The target is a GNAT family acetyltransferase from Streptococcus.

Target sequence: MIDQLTVQEYQKEDTKVLPPLYKVLGYSAEKDELQSRLRDILVNPAYGCLVAEKESQILGFIGYAKLYFFVSTAFYYQILALAVSRNPRRQGIATSLMDKVKKIASQDGANDERLAAYAFYQNYVFRQTSLAFCEERRGG

Starting binder sequence: SPIISMTLIQLEVEDLVEAAEAFTKVFAPEVPVEEVLKVAKEILEKAKNNPGKEYIDSVKYKDIKIVISGIAGDKIDLTMALYKN

Predicted structure:
Amino acid sequence: MIDQLTVQEYQKEDTKVLPPLYKVLGYSAEKDELQSRLRDILVNPAYGCLVAEKESQILGFIGYAKLYFFVSTAFYYQILALAVSRNPRRQGIATSLMDKVKKIASQDGANDERLAAYAFYQNYVFRQTSLAFCEERRGG
Amino acid sequence: SPIISMTLIQLEVEDLVEAAEAFTKVFAPEVPVEEVLKVAKEILEKAKNNPGKEYIDSVKYKDIKIVISGIAGDKIDLTMALYKN
């Protein structure tokens, strides 16, 4: 399909078009700073970043991580960032990005329903720590 | 369905509502999205009106539970977690 939205892994060349999308996330970052941040994140294979593209335009991105429990061999996936262009009418960009994460997680075997409750508890604890960290960063 | 959660920080309400809709449609399509968005919007409104205070609620549908929490500072953070028995 000529007009189909595609979702693929972030490439270094995509960074130059990401700053407008990062503004949606409340970050105002230069291209080089953003590229360095993404490189630092993505050297850890537990992290992933996907971009949505239509007609050679990047219309959104999603960041996620594979997380393990310290007391189990189980793992789960967490969406950590989502930015979608607001200019065009809704084109299913967010759902396409999340659907690809769903497929990746399913192929990796992240399907133990008991872990959803455990993952929520873990996210609550990390969220409290992250809020304290965010306040310190905003002090700049 | 995979085990999945979502934590989005420092966004505007409009962006968070769109993300909550997409999350529900992708990961919990059996759940009426309108019910999830009603709860999410209530949480986001309460959080925005009471900065620093966390609000948590859930939507249950059949064997599915979606837990939703929100907390605001200058902008708002949203967490959603899918639970299935």

All structures and outcomes here are computed rather than measured, so real binding may differ.

Problem: Is predicted binding worse or better with S1L, Q10S and F27K in the binder?

Solution: Far worse, and the binder has no reliable placement. Its Phe27, in helix 1, originally rests against target Ile79, Met98 and Lys102, while Ser1 and Gln10 make little contact. A charge in that greasy patch is a likely cause, though it is not tested alone.

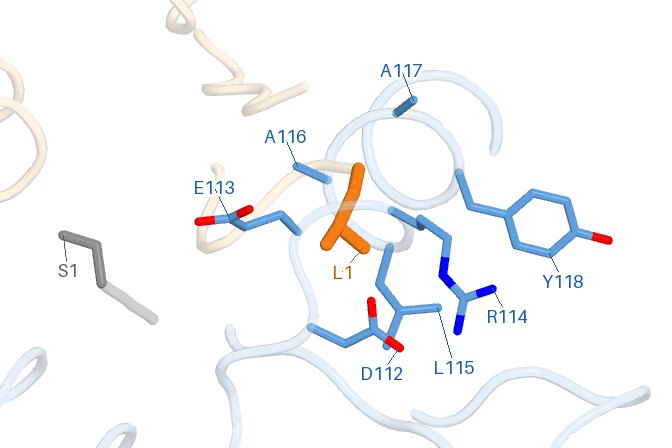
S1L overlaid on the earlier pose, with the old side chain gray, the new one orange and target Asp112 to Tyr118 blue. These views use one predicted model apiece and draw its polar contacts as dashes; a bond that most other predictions lack is treated as absent in the text.

Problem: If we introduce F23M, S69P and Y83R, does predicted binding go down?

Solution: Yes, it drops, leaving the pose uncertain. Binder Phe23 had touched target Met98, while Ser69 and Tyr83 were marginal to the interface. Losing the Phe23 ring could matter, as could proline disrupting the backbone hydrogen bonding of strand 3.

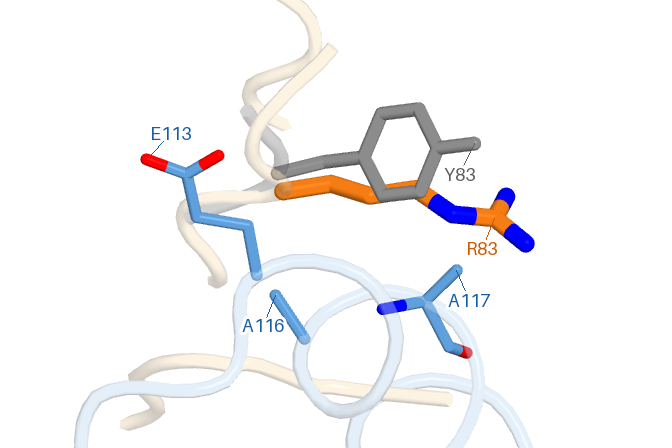
Y83R overlaid on the earlier pose, near target Glu113, Ala116 and Ala117.

Problem: Does L8W hurt predicted binding?

Solution: Yes, badly, and no convincing complex forms. Leu8, on binder strand 1, fits against target Ala81 and Leu82. Tryptophan is also hydrophobic, but probably too bulky for that space.

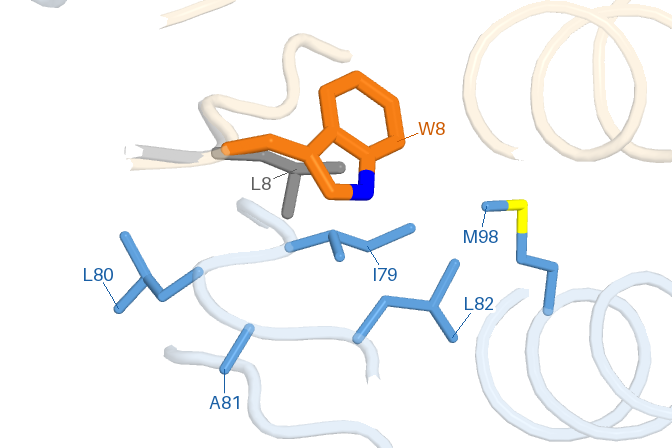
L8W overlaid on the earlier pose, near target Ala81 and Leu82.

Problem: Should we worry about binding with E21Q?

Solution: No, predicted binding stays about the same. Neither side chain at this helix 1 position holds a target contact. Binder Glu18 gains a salt bridge to target Arg90 without evident benefit, and the substitution is not kept.

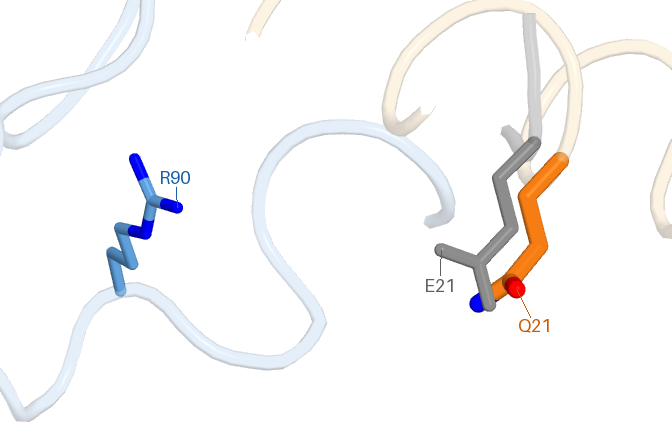
E21Q with target Arg90.

Problem: If we make A22Y, do we lose predicted affinity?

Solution: Yes, it falls sharply, with no dependable pose. Binder Ala22 nestles against a target helix at Ala94, Thr95 and Met98. Such closely fitted helices probably leave room for a methyl group but not a ring.

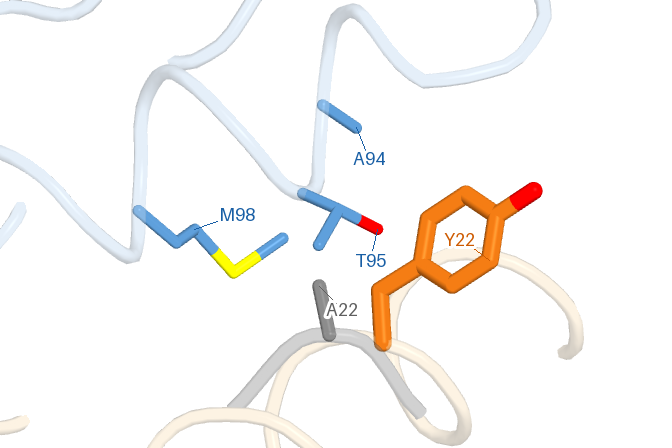
A22Y with target Ala94, Thr95 and Met98.

Problem: Does D74G damage predicted binding?

Solution: It doesn't; binding is expected to be stable. This binder loop position has no lasting target contact either way. Elsewhere, binder Ile9 meets target Cys134 as binder Ile4 leaves target Ile79. The starting design stays.

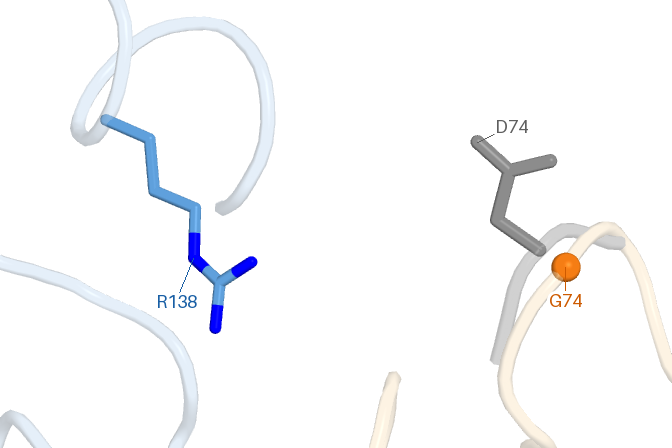
D74G with target Arg138.

Problem: Is predicted binding worse or better with P2Y, M6R and L8I?

Solution: Worse. Binder position 2 leaves target Lys102, position 6 now only grazes target Ile79, and position 8 loses target Ala81 and Leu82. The binder shifts, and its Ser5 loses backbone pairing with target Ile79. New salt bridges to target Arg90 apparently cannot offset the loosened strand.

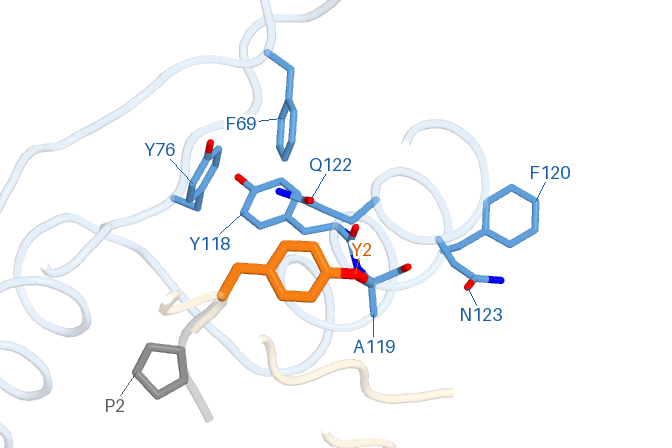
P2Y with the old binder overlaid on the new pose, near target Tyr76 and Phe120.

Problem: If we introduce E18Y, does predicted binding go down?

Solution: No, it goes up. Glu18, in binder helix 1, only brushes target Val84. Tyrosine lies against target Val84, Arg90 and Ala94 and hydrogen bonds to the backbone of the latter two. Its ring probably fills unused space while retaining a polar tip. This becomes the best design so far.

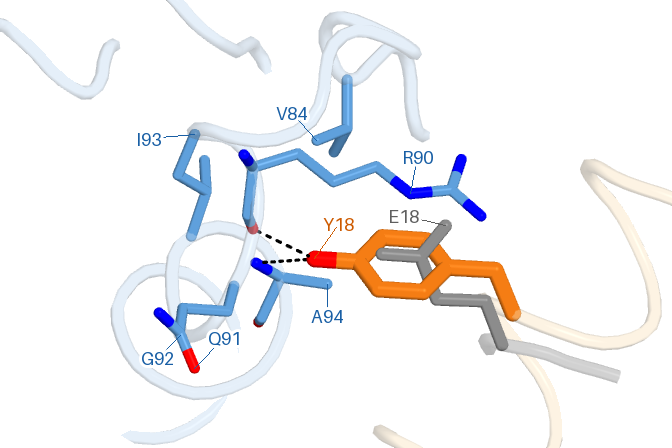
E18Y with target Val84, Arg90 and Ala94.

Problem: Does K65R hurt predicted binding?

Solution: No, it is essentially unchanged. This position on binder strand 3 keeps its positive charge and still has no stable target contact. The substitution is not kept.

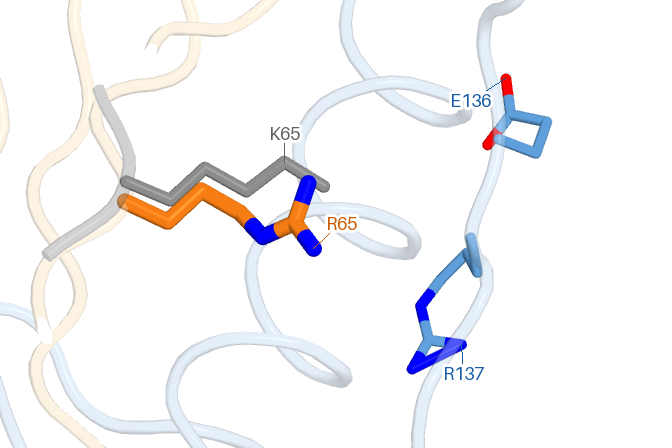
K65R with target Glu136 and Arg137.

Problem: Should we worry about binding with P2V, F23R and K65R?

Solution: Yes, binding is predicted to worsen greatly, with no trustworthy pose. Binder Pro2 had contacted target Lys102 and Ala105, and binder Phe23 target Met98. K65R alone is neutral, so suspicion falls on the others, especially the charge replacing a hydrophobic ring.

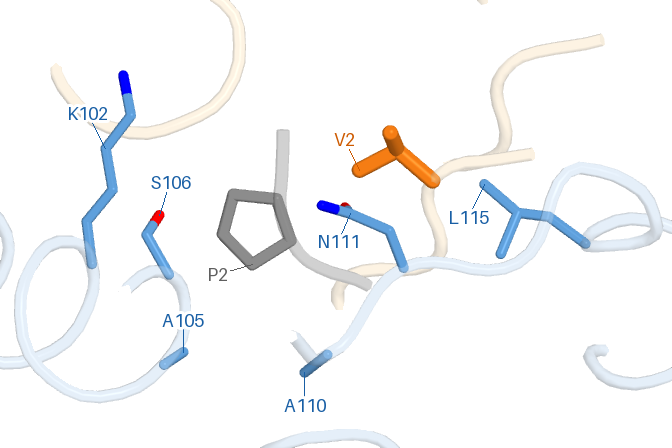
P2V overlaid on the earlier pose, near target Lys102 and Ala105.

Problem: If we make S1E, A22F and L78R, do we lose predicted affinity?

Solution: Yes, it falls steeply, and the binder cannot be placed reliably. Its Ser1 and Leu78 had little or no target contact. A ring at position 22 probably crowds target Ala94, Thr95 and Met98, as with A22Y, though arginine in strand 4 might also disturb the binder's fold.

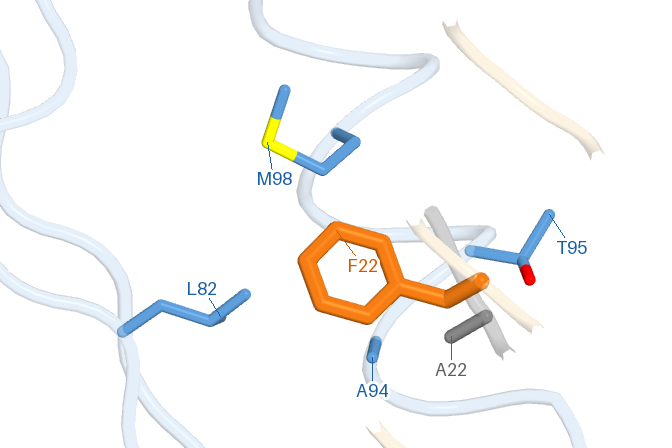
A22F with target Ala94, Thr95 and Met98.

Problem: Do I3L, K60I and A81M damage predicted binding?

Solution: They don't; it holds steady. Like isoleucine, binder Leu3 contacts target Tyr76 and Leu115 and bonds to the backbone of target Tyr77 and Ala110. Binder Ile60 stays off the interface, and binder Met81 only skims target Phe120 and Asn123. None is carried forward.

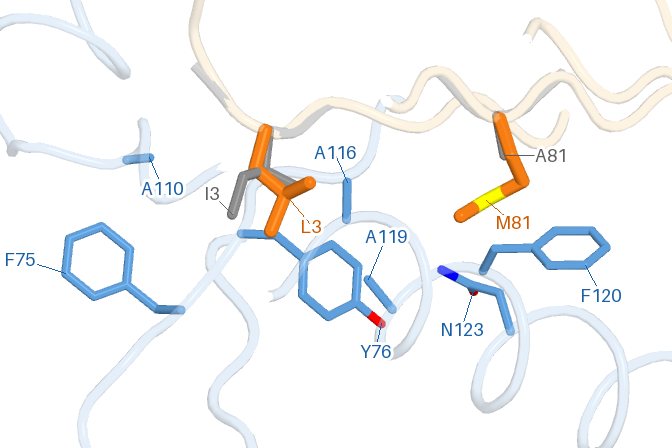
I3L and A81M with target Tyr76, Ala110, Phe120 and Asn123.

Problem: Is predicted binding worse or better with S5K?

Solution: Neither; it is about the same. Binder Lys5 preserves backbone pairing with target Tyr77 and Ile79 and adds contact with target Tyr76 and Gln78. The pose shifts and binder Pro2 loses its contacts, so gains and losses may cancel. Serine stays.

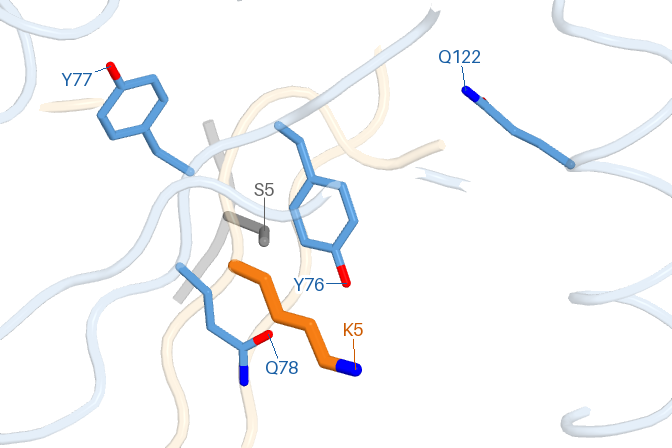
S5K with target Tyr76, Tyr77 and Gln78.

Problem: If we introduce K65L, does predicted binding go down?

Solution: No, it holds steady. Binder position 65 again does not engage the target, and binder Tyr83 lets go of target Ala119 and Asn123 at no apparent cost. Lysine stays.

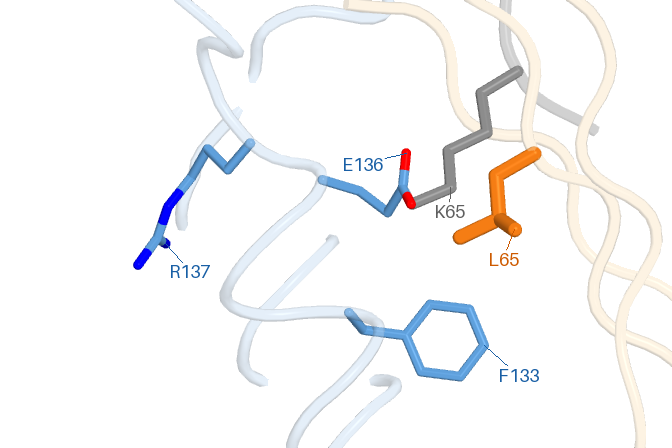
K65L with target Phe133, Glu136 and Arg137.

Problem: Do S5K, F23I and L78F hurt predicted binding?

Solution: Yes, severely. The binder shifts, and its position 5 loses backbone pairing with target Tyr77 and Ile79. Binder Ile23 still reaches target Met98, and binder position 78 remains off the interface. Since S5K alone is tolerated, the other substitutions may reshape the binder's core, but the contacts cannot settle this.

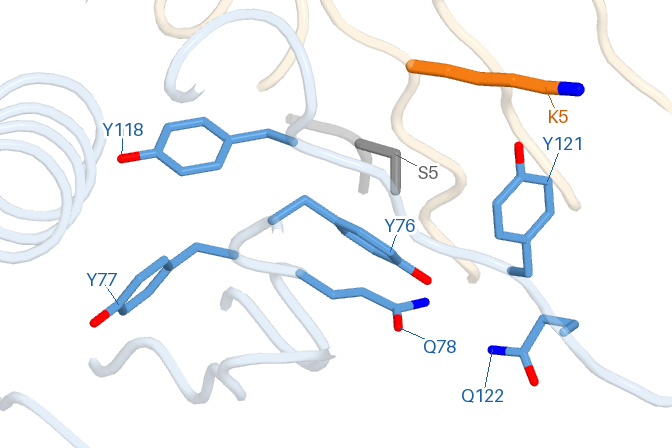
S5K with target Tyr77, Tyr118 and Tyr121.

Problem: Should we worry about binding with I3G?

Solution: No, it is predicted to enhance binding. This binder loop residue gives up contact with target Tyr76, Asp112 and Leu115 but keeps its backbone bonds to target Tyr77 and Ala110. The pose shifts, and binder Gln10 now meets target Leu25 and hydrogen bonds to the backbone of target Leu82. Flexible glycine may let the adjoining strand settle better. I3G joins E18Y in the best design so far.

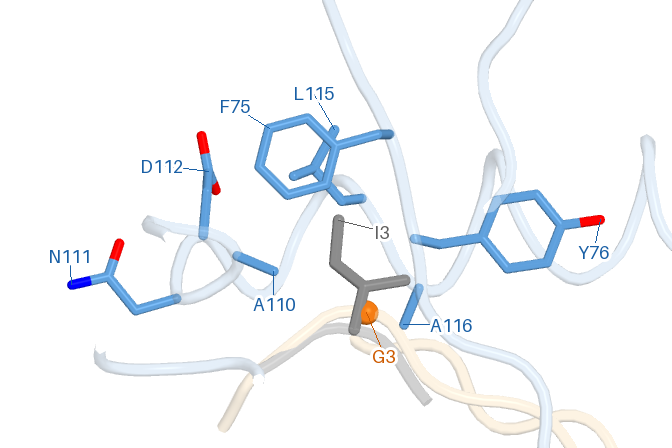
I3G with target Tyr76, Ala110, Asp112 and Leu115.

Problem: If we make F27Q, do we lose predicted affinity?

Solution: Yes, a great deal, and no credible pose remains. Here binder Phe27 is changed alone. Even an uncharged polar replacement fares poorly, suggesting that the patch formed by target Ile79, Met98 and Lys102 needs hydrophobic cover.

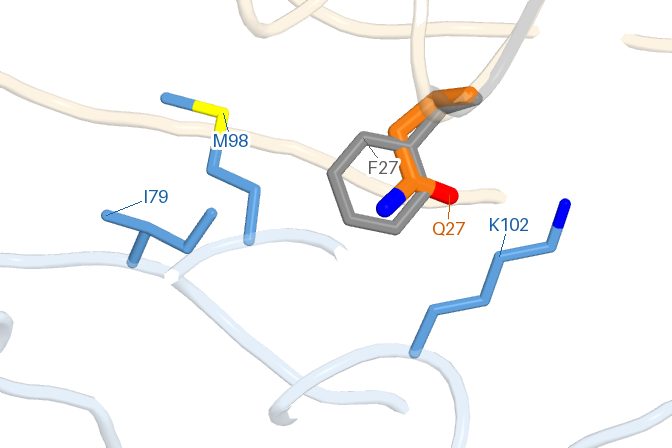
F27Q overlaid on the earlier pose, near target Ile79, Met98 and Lys102.

Problem: Does K75I damage predicted binding?

Solution: It doesn't; binding is expected to be stable. Lys75, in a binder loop, hydrogen bonds to the backbone of target Leu25 and Gly26. Isoleucine loses these bonds, which may be worth little in competition with water. The substitution is not kept.

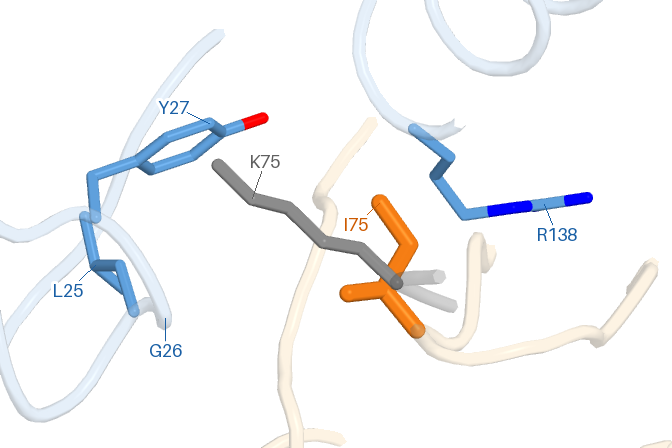
K75I with target Leu25, Gly26 and Tyr27.

Problem: Is predicted binding worse or better with T7Y, I71Y and D77K?

Solution: Better. On binder strand 1, Tyr7 lies against target Gln78 and keeps the backbone bond to target Ile79. Threonine's hydrogen bond to Gln78 is lost, but binder Ser5 supplies another. Binder positions 71 and 77 hold no target contact before or after. Tyr7 is thus a plausible contributor, though not isolated, and all three substitutions are kept.

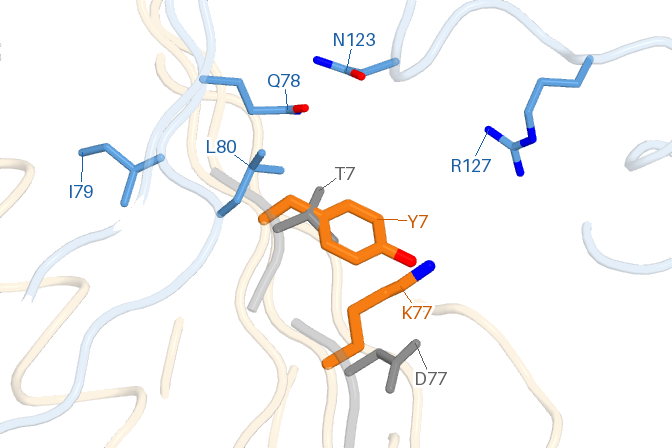
T7Y and D77K with target Gln78, Ile79 and Arg127.

The best design overall carries I3G, T7Y, E18Y, I71Y and D77K, and is predicted to bind far better than the start.

Final sequence: SPGISMYLIQLEVEDLVYAAEAFTKVFAPEVPVEEVLKVAKEILEKAKNNPGKEYIDSVKYKDIKIVISGYAGDKIKLTMALYKN

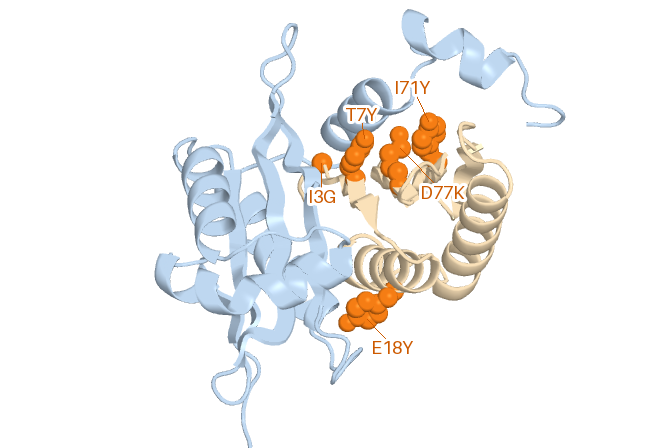
The final complex, with the target pale blue, the binder pale orange and the substituted side chains as orange spheres.

The predictions favor a binder whose positions 3, 5 and 7 pair with the backbone of target Tyr77 and Ile79. Glycine suits position 3, tyrosine is accommodated at 7, and hydrophobic Met6 and Leu8 cover target Ile79, Ala81 and Leu82.

On binder helix 1, they favor tyrosine at 18 against target Val84, Arg90 and Ala94, a small alanine at 22, and hydrophobic Phe23, Val26 and Phe27 around target Met98. Binder Asp15, Glu21 and Glu54 add salt bridges to target arginines, though their value is not established.

The changes to avoid are large rings at binder positions 8 and 22, polar side chains at 27, and combinations that loosen the strand pairing. Replacing binder Phe23 also looks risky, although it is only changed alongside other residues.